Researcher: The target is an S24 family peptidase from Muribaculaceae, possibly just one domain of it. The site spans strands and loops, mixing hydrophobic and acidic side chains. The binder is a nanobody, numbered sequentially rather than by an antibody scheme.

Target: CERFPVITTFPAYDFTIKIEGDSMAPDYLSGDELACRFVDDPANIKWGEPHILDTRDGVVFKIPYFGGDQIMCRSINPDGPSFLVDCADVLHVASIVGFTRQLQP

Starting binder: QVQLQESGGGLVQAGGSLRLSCKASGITVSSLNMTWYRQAPGKERELVALISRSGSTFTVDSVKGRFTISRDNVQNTVYLEMNNLKPEDTAVYYCNANIGNDEDNYWGQGTQVTVSS

The predicted pose of the binder on its target:
């Protein structure tokens, strides 16, 4: 059985997740498969860069900005939402190390 | 049907004050993140202030200390109190409601604020 050699060229990652929606367009499109690495230490969050946030209210893919005991989440798409998440409600954070995009379903 | 209706805009002289209102129907403002944006002619829409479901607030640096966002759960309305207005605050102000996902992301039609010098 042959394996398709695409995802093995990414840096080390912990999981993948498929994007739904266009709030991170044009940089990331609906259907993109993100390769993600957990950020174990909050000090290692790269503020202003895309991250996955696993929150009590659901998983979101946004650009986090530091807000003290809160995180300000912004969308790349100007029509996308912006919101605050209490740090106490964040279960996990992951950085994006790569993605793949299929051009047809 | 979800609707957001902004009001309270108008013409004001520099240094003046306005209070914008965003009245919601079909949704409850306390269960959503509520946000004010503005768009000046020829510019992209920019964030101004937001209030989270828990009541936490944020304002951008350019309006910090001058604008205050608040929420009235009885009236199902979100306000933007704008003080010490400057000509660069001239824009169409939009109300947004969301829960952080792309599908529950609602926009109002906007209200014009014009600040003359």
């Amino acid at each position: 059985c042959e394996r398709f050699p695409v995802i093995t060229t990414f840096p080390a990652y912990d999981f993948t997740i498929k994007i739904e929606g266009d709030s991170m367009a044009p940089d990331y499109l609906s259907g993109d498969e993100l390769a993600c690495r957990f950020v174990d230490d909050p000090a290692n969050i790269k503020w202003g860069e895309p991250h996955i946030l696993d929150t009590r209210d659901g998983v979101v893919f946004k650009i986090p900005y530091f807000g003290g005991d809160q995180i300000m989440c912004r969308s790349i798409n100007p029509d996308g939402p912006s919101f605050l998440v209490d740090c106490a409600d964040v279960l996990h954070v992951a950085s994006i190390v790569g993605f793949t995009r299929q051009l047809q379903p | 049907q979800v609707q957001l209706q902004e009001s309270g805009g108008g013409l004001v002289q520099a240094g003046g004050s306005l209070r914008l209102s965003c009245k919601a129907s079909g949704i409850t403002v306390s269960s959503l993140n509520m946000t004010w944006y503005r768009q000046a002619p020829g510019k992209e829409r920019e964030l101004v202030a937001l209030i989270s479901r828990s009541g936490s607030t944020f304002t951008v640096d350019s309006v910090k200390g001058r604008f205050t966002i608040s929420r009235d759960n009885v009236q199902n309305t979100v306000y933007l109190e704008m003080n010490n207005l400057k000509p660069e605050d001239t824009a169409v102000y939009y109300c947004n409601a969301n829960i952080g996902n792309d599908e529950d992301n609602y926009w109002g039609q906007g209200t014009q604020v014009t600040v003359s010098s």

Modeller: Every structure and binding effect here is computed from modelled interfaces, not measured. Each variant is compared with the baseline, the best design so far.

Researcher: Would p.Phe58Tyr, in CDR2, make a stronger or weaker candidate?

Modeller: Neither; it is predicted to be about equivalent. Both rings rest on target Met72, and the hydroxyl finds no partner. Phe58 stays.

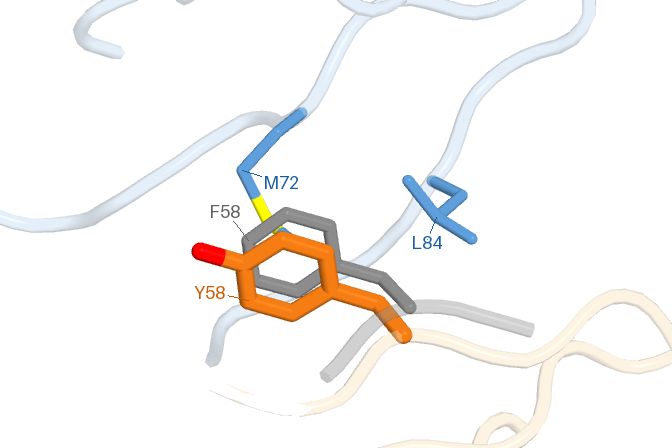
The p.Phe58Tyr site near target Met72 and Leu84, with the old side chain gray, the new orange and target residues blue. Only one of the repeated predictions is pictured each time, with dashes for its possible hydrogen bonds; the text counts only contacts that most of the models share.

Researcher: Is the effect of p.Asn33Asp, p.Thr35Trp, p.Ser56Thr and p.Gly100Phe on affinity positive, negative or null?

Modeller: Strongly negative, in the prediction, with no reliable placement. In the baseline, CDR1's Asn33 touches target Phe83, Thr35 grazes target Ser82, and CDR2's Ser56 hydrogen-bonds to target Gln70. Large rings at 35 and at CDR3's 100 may crowd the interface.

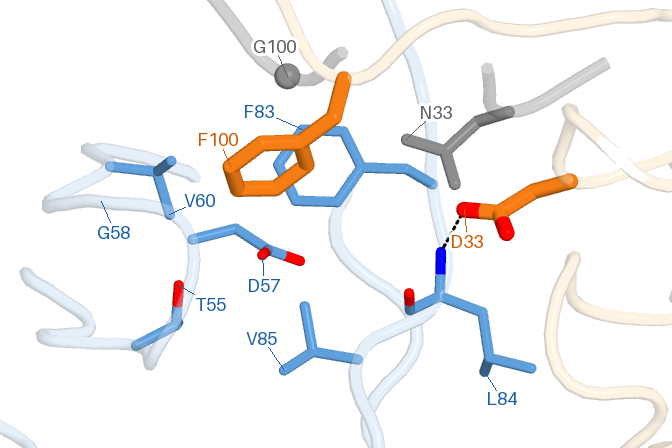
Mutations p.Gly100Phe and p.Asn33Asp near target Val60 and Phe83.

Researcher: What would you expect from p.Ser52Tyr, p.Thr57Ile, p.Asn101Asp and p.Asn105Gly?

Modeller: Expect much weaker binding; the pose becomes uncertain. CDR2's Ser52 and Thr57 only brush target Leu84, and CDR3's Asn101 target Pro81. Asn105, however, lies against Pro81 and hydrogen-bonds to the target's Asp79 backbone, a grip glycine probably cannot supply.

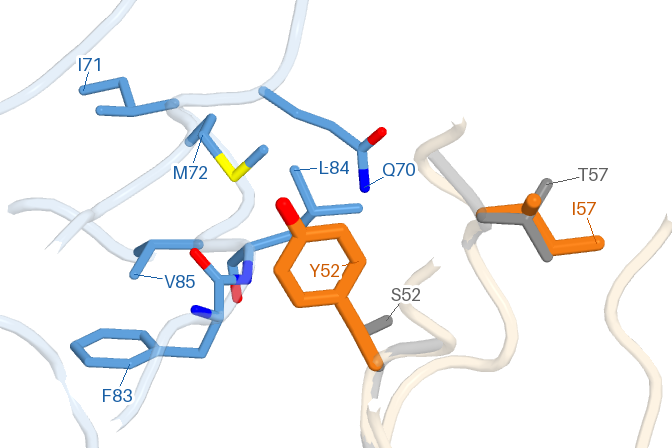
Mutations p.Ser52Tyr and p.Thr57Ile, overlaid on the baseline pose near target Gln70 and Leu84.

Researcher: How do p.Gly100Ala and p.Asp102Tyr, both in CDR3, affect the bound state?

Modeller: It is predicted to be destabilised, with no dependable pose. Gly100 makes little contact, but Asp102 hydrogen-bonds to target Ser23 and the backbone of Asp22 and Ser23. Tyrosine may fit that loop poorly.

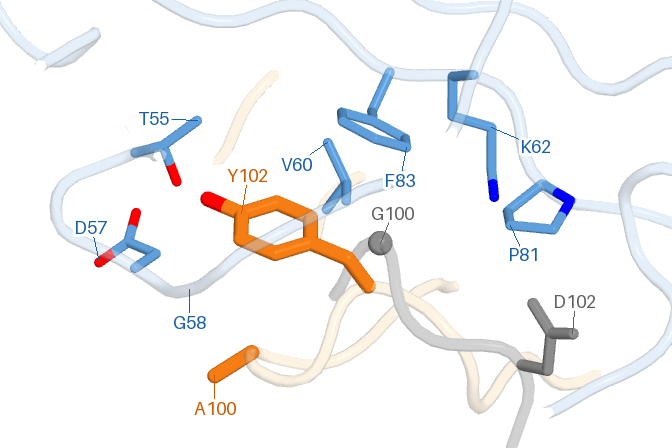
Mutations p.Asp102Tyr and p.Gly100Ala, overlaid on the baseline pose near target Val60, Lys62 and Phe83.

Researcher: Would p.Ser54Arg, in CDR2, be stronger or weaker?

Modeller: Stronger, the model suggests. Serine has no consistent partner, whereas the long, positive arginine forms salt bridges with target Asp57 and Asp89. Binder Arg53 gives up its own bridge to Asp57, Leu50 leaves target Leu84, and Ser56 gains a hydrogen bond to target Asp86. This becomes the baseline.

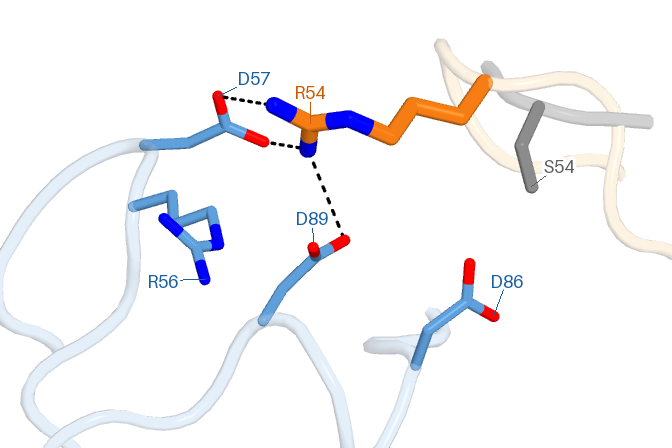
Mutation p.Ser54Arg near target Asp57 and Asp89.

Researcher: What is the effect on affinity of p.Ser52Arg, p.Ser56Tyr, p.Asn98Ser and p.Asp102Asn?

Modeller: Sharply negative, as computed, and the binder finds no convincing position. Several polar links are at risk: Ser56 to target Gln70 and Asp86, CDR3's Asn98 to the target's Ser82 backbone, and Asp102's salt bridge to target Lys62, present in this baseline.

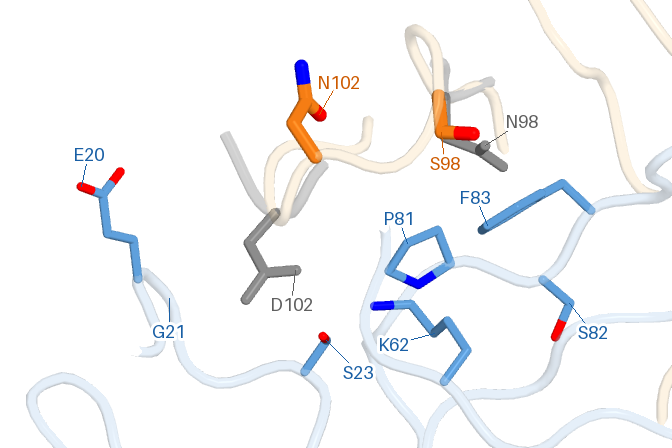
Mutations p.Asp102Asn and p.Asn98Ser, overlaid on the baseline pose near target Ser23, Lys62 and Ser82.

Researcher: What would you expect from p.Asp102Asn with p.Asn105Met?

Modeller: Weaker binding, likely. Neutral Asn102 hydrogen-bonds to target Asp22 but loses the Lys62 bridge and the bonds to Ser23. Met105 covers target Gly80 and Pro81 without bonding to Asp79, and framework Trp107 also lets go of Asp79. Binder Arg53 regains target Asp57, apparently too little compensation.

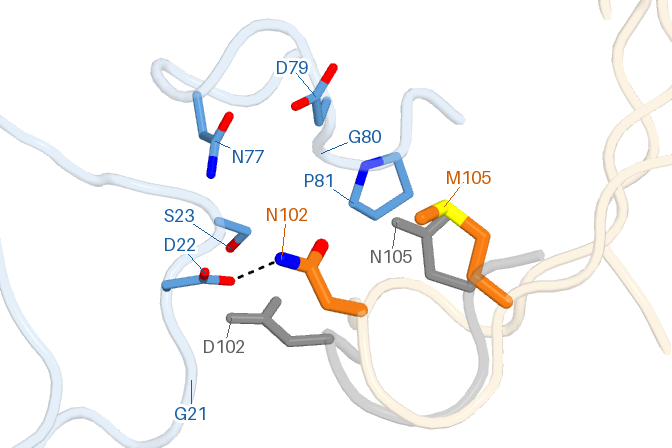
Mutations p.Asp102Asn and p.Asn105Met near target Asp22, Ser23, Asp79 and Pro81.

Researcher: How do p.Gly100Tyr and p.Asn105Met affect the bound state?

Modeller: It is heavily destabilised in the model, leaving no trustworthy pose. Methionine lacks the amide that bonds to target Asp79, and tyrosine may be awkward where glycine skims target Val60 and Phe83.

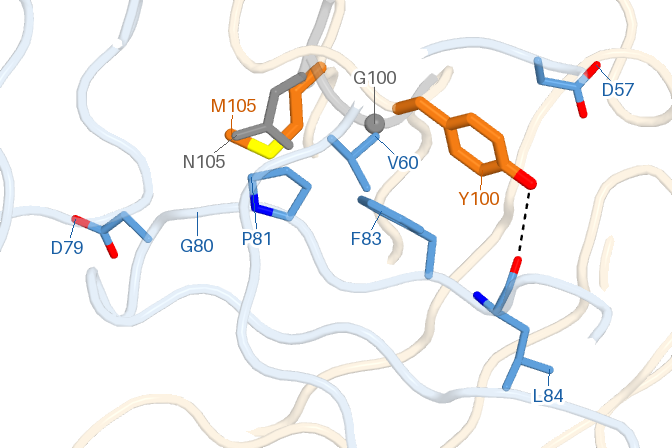
Mutations p.Gly100Tyr and p.Asn105Met near target Val60, Asp79 and Phe83.

Researcher: Would p.Leu50Tyr, p.Arg53His, p.Ser56His and p.Asn98Gln be stronger or weaker?

Modeller: Far weaker, by prediction, with the placement unresolved. CDR2's Leu50 sits against target Ser82 and Phe83, where tyrosine may not fit. Arg53 now contributes little contact, but the hydrogen bonds of Ser56 and Asn98 could be disturbed too.

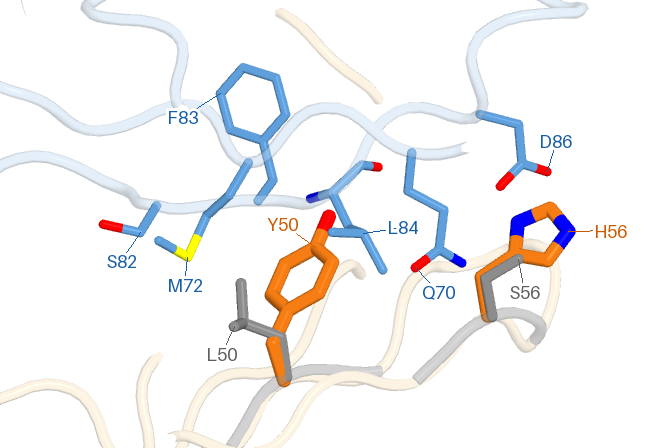
Mutations p.Leu50Tyr and p.Ser56His, overlaid on the baseline pose near target Gln70, Phe83 and Asp86.

Researcher: What is the effect on affinity of p.Ser56Thr, p.Thr57Ile, p.Gly100Trp and p.Asp102Gln?

Modeller: Very negative, computationally, and no clear pose emerges. Glutamine cannot keep Asp102's salt bridge to target Lys62, and tryptophan adds great bulk at 100. Either might matter, as might the CDR2 changes beside target Gln70.

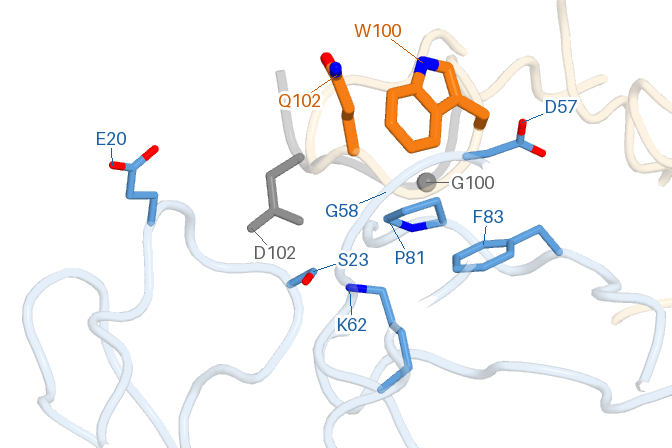
Mutations p.Asp102Gln and p.Gly100Trp, overlaid on the baseline pose near target Ser23, Lys62 and Phe83.

Researcher: What would you expect from p.Asn33Thr?

Modeller: Expect weaker binding. Threonine still touches target Phe83, but binder Leu50 moves from Ser82 and Phe83 to Leu84, and Arg54 loses target Asp57. Framework Tyr37 and Glu44 gain contacts, so the cost seems to come from a shifted fit.

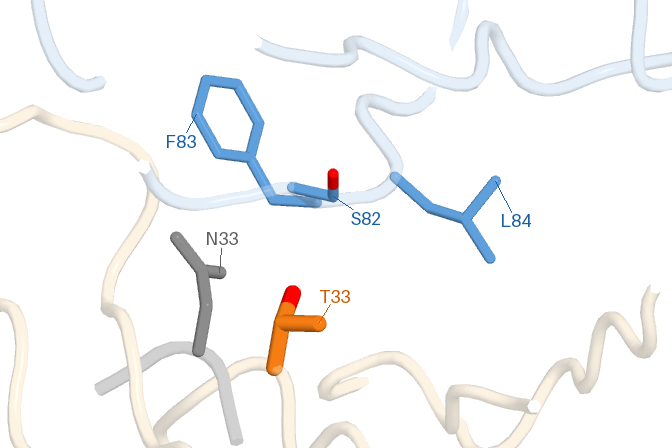
Mutation p.Asn33Thr near target Ser82, Phe83 and Leu84.

Researcher: How do p.Asn33His and p.Phe58Leu affect the bound state?

Modeller: It is predicted to be stabilised. Histidine keeps the contact with target Phe83, perhaps helped by its ring. The smaller Leu58 retains target Leu84 but releases Met72, which binder Leu50 picks up, while Ser52 settles against Leu84. Neither mutation can be credited alone; both enter the baseline.

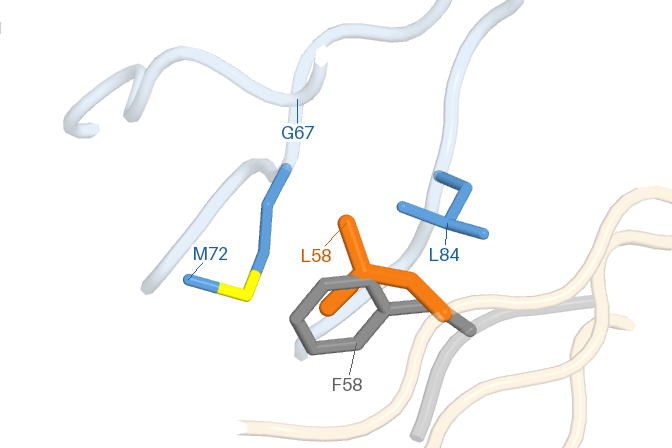
Mutation p.Phe58Leu near target Met72 and Leu84.

Researcher: Would p.Arg53Trp, p.Arg54Lys, p.Asn98Val and p.Asn105Gly be stronger or weaker?

Modeller: Much weaker, the model suggests, with no credible pose. Lysine keeps the charge facing target Asp57 and Asp89, but tryptophan adds bulk beside it, and CDR3 loses both amides flanking target Pro81, plausibly loosening its hold on that loop.

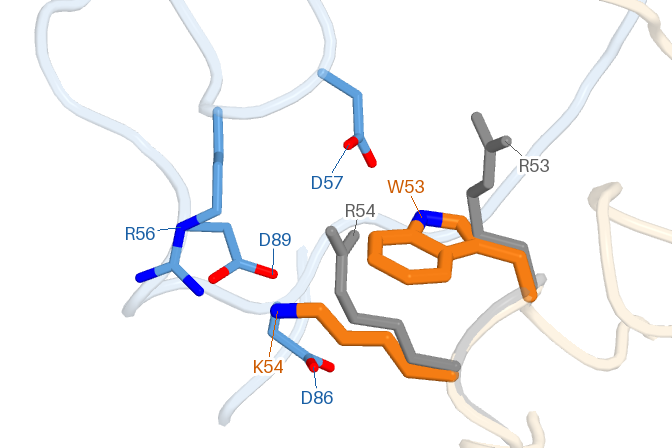
Mutations p.Arg54Lys and p.Arg53Trp, overlaid on the baseline pose near target Asp57 and Asp89.

Researcher: What is the effect on affinity of p.His33Tyr, p.Arg54Val, p.Ser56Ile and p.Asn101Lys?

Modeller: Strongly negative, as modelled, and the pose is uncertain. Valine and isoleucine offer nothing polar to target Asp57, Asp89 and Asp86, which may explain it, though the larger ring beside target Phe83 or the added lysine could contribute.

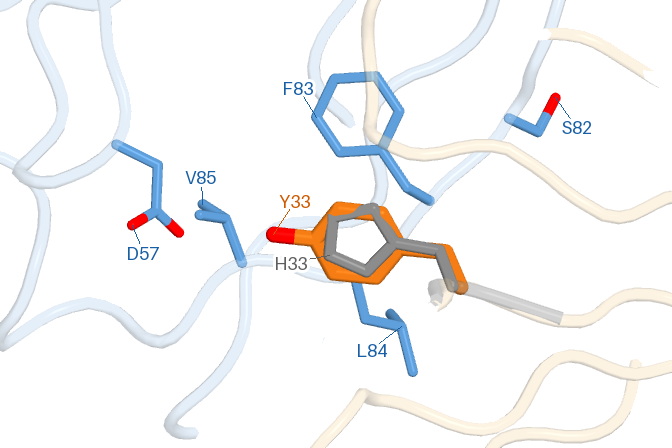
Mutation p.His33Tyr near target Ser82 and Phe83.

Researcher: What would you expect from p.Ser56Arg?

Modeller: Expect roughly unchanged binding. Arginine replaces a hydrogen bond to target Asp86 with salt bridges to Asp69 and Asp86, and the binder's Thr57 backbone bonds to target Gln70. But Ser52 loses target Leu84, and burying charges has a cost, which may cancel the gain. Ser56 stays.

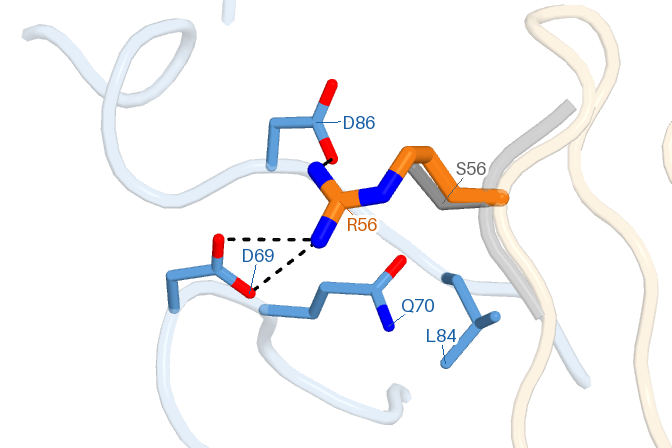
Mutation p.Ser56Arg near target Asp69, Gln70 and Asp86.

Researcher: How does p.Ser52Phe affect the bound state?

Modeller: It is greatly destabilised in the prediction, with no reliable placement. Serine already lies against target Leu84, so a ring probably has no room. That fits the earlier variants carrying tyrosine or arginine here.

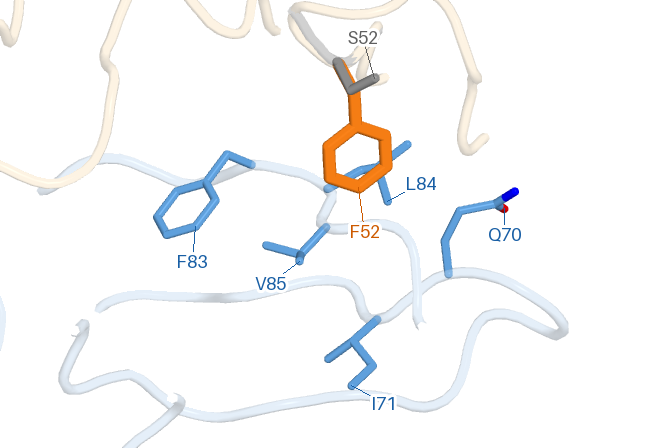
Mutation p.Ser52Phe, overlaid on the baseline pose near target Gln70 and Leu84.

Researcher: Would p.Arg54Tyr, p.Ser56Arg, p.Ile99Leu and p.Gly100Met be stronger or weaker?

Modeller: Stronger, by prediction. Tyr54 trades its salt bridges for packing and a hydrogen bond on target Asp57, no longer placing a positive charge near the target's Arg56. Binder Arg56 again bridges target Asp69 and Asp86. Flexible Met100 reaches target Asp57, Val60 and Phe83, filling space glycine leaves empty, while CDR3's Leu99, like isoleucine, has no steady partner. Since p.Ser56Arg alone makes little difference, the gain probably needs the other changes. All are carried forward.

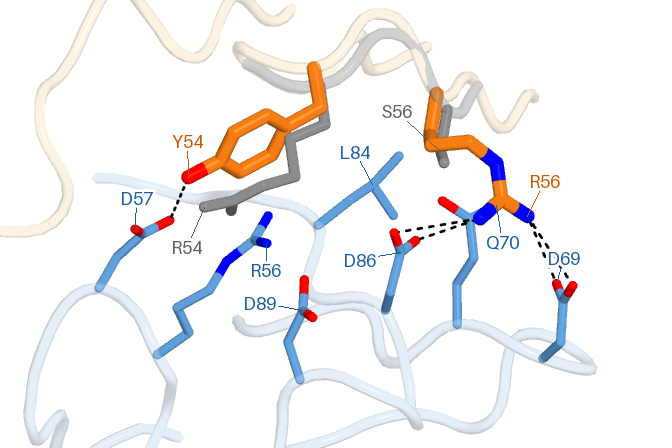
Mutations p.Ser56Arg and p.Arg54Tyr near target Asp57, Asp69 and Asp86.

Researcher: Which design is best overall?

Modeller: That one, with a confidently modelled interface and predicted binding far better than the start's. It carries p.Asn33His, p.Ser54Tyr, p.Ser56Arg, p.Phe58Leu, p.Ile99Leu and p.Gly100Met.

Final binder: QVQLQESGGGLVQAGGSLRLSCKASGITVSSLHMTWYRQAPGKERELVALISRYGRTLTVDSVKGRFTISRDNVQNTVYLEMNNLKPEDTAVYYCNANLMNDEDNYWGQGTQVTVSS

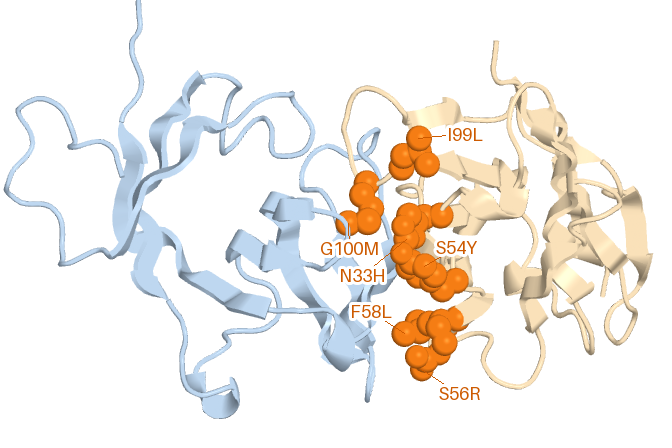
The final complex, with the target pale blue, the binder pale orange and side chains differing from the start as orange spheres.

Researcher: What does this target want from a binder?

Modeller: The predictions favor close packing over target Met72, Phe83 and Leu84, supplied by binder leucines at 47, 50 and 58, His33 and Met100, with a small residue at 52. The target's acidic patch suits long side chains able to donate hydrogen bonds: arginine or tyrosine at 54, and serine or arginine is accepted at 56.

They also favor keeping the binder's polar anchors: Asp102 at target Ser23, and Tyr37, Arg45, Asn98, Asn105 and Trp107 along target Asp79 to Ser82. Avoid bulk at 52 and threonine at 33. With less certainty, because those mutations come in groups, avoid aromatic rings at 100 and replacing Asn98, Asp102 or Asn105.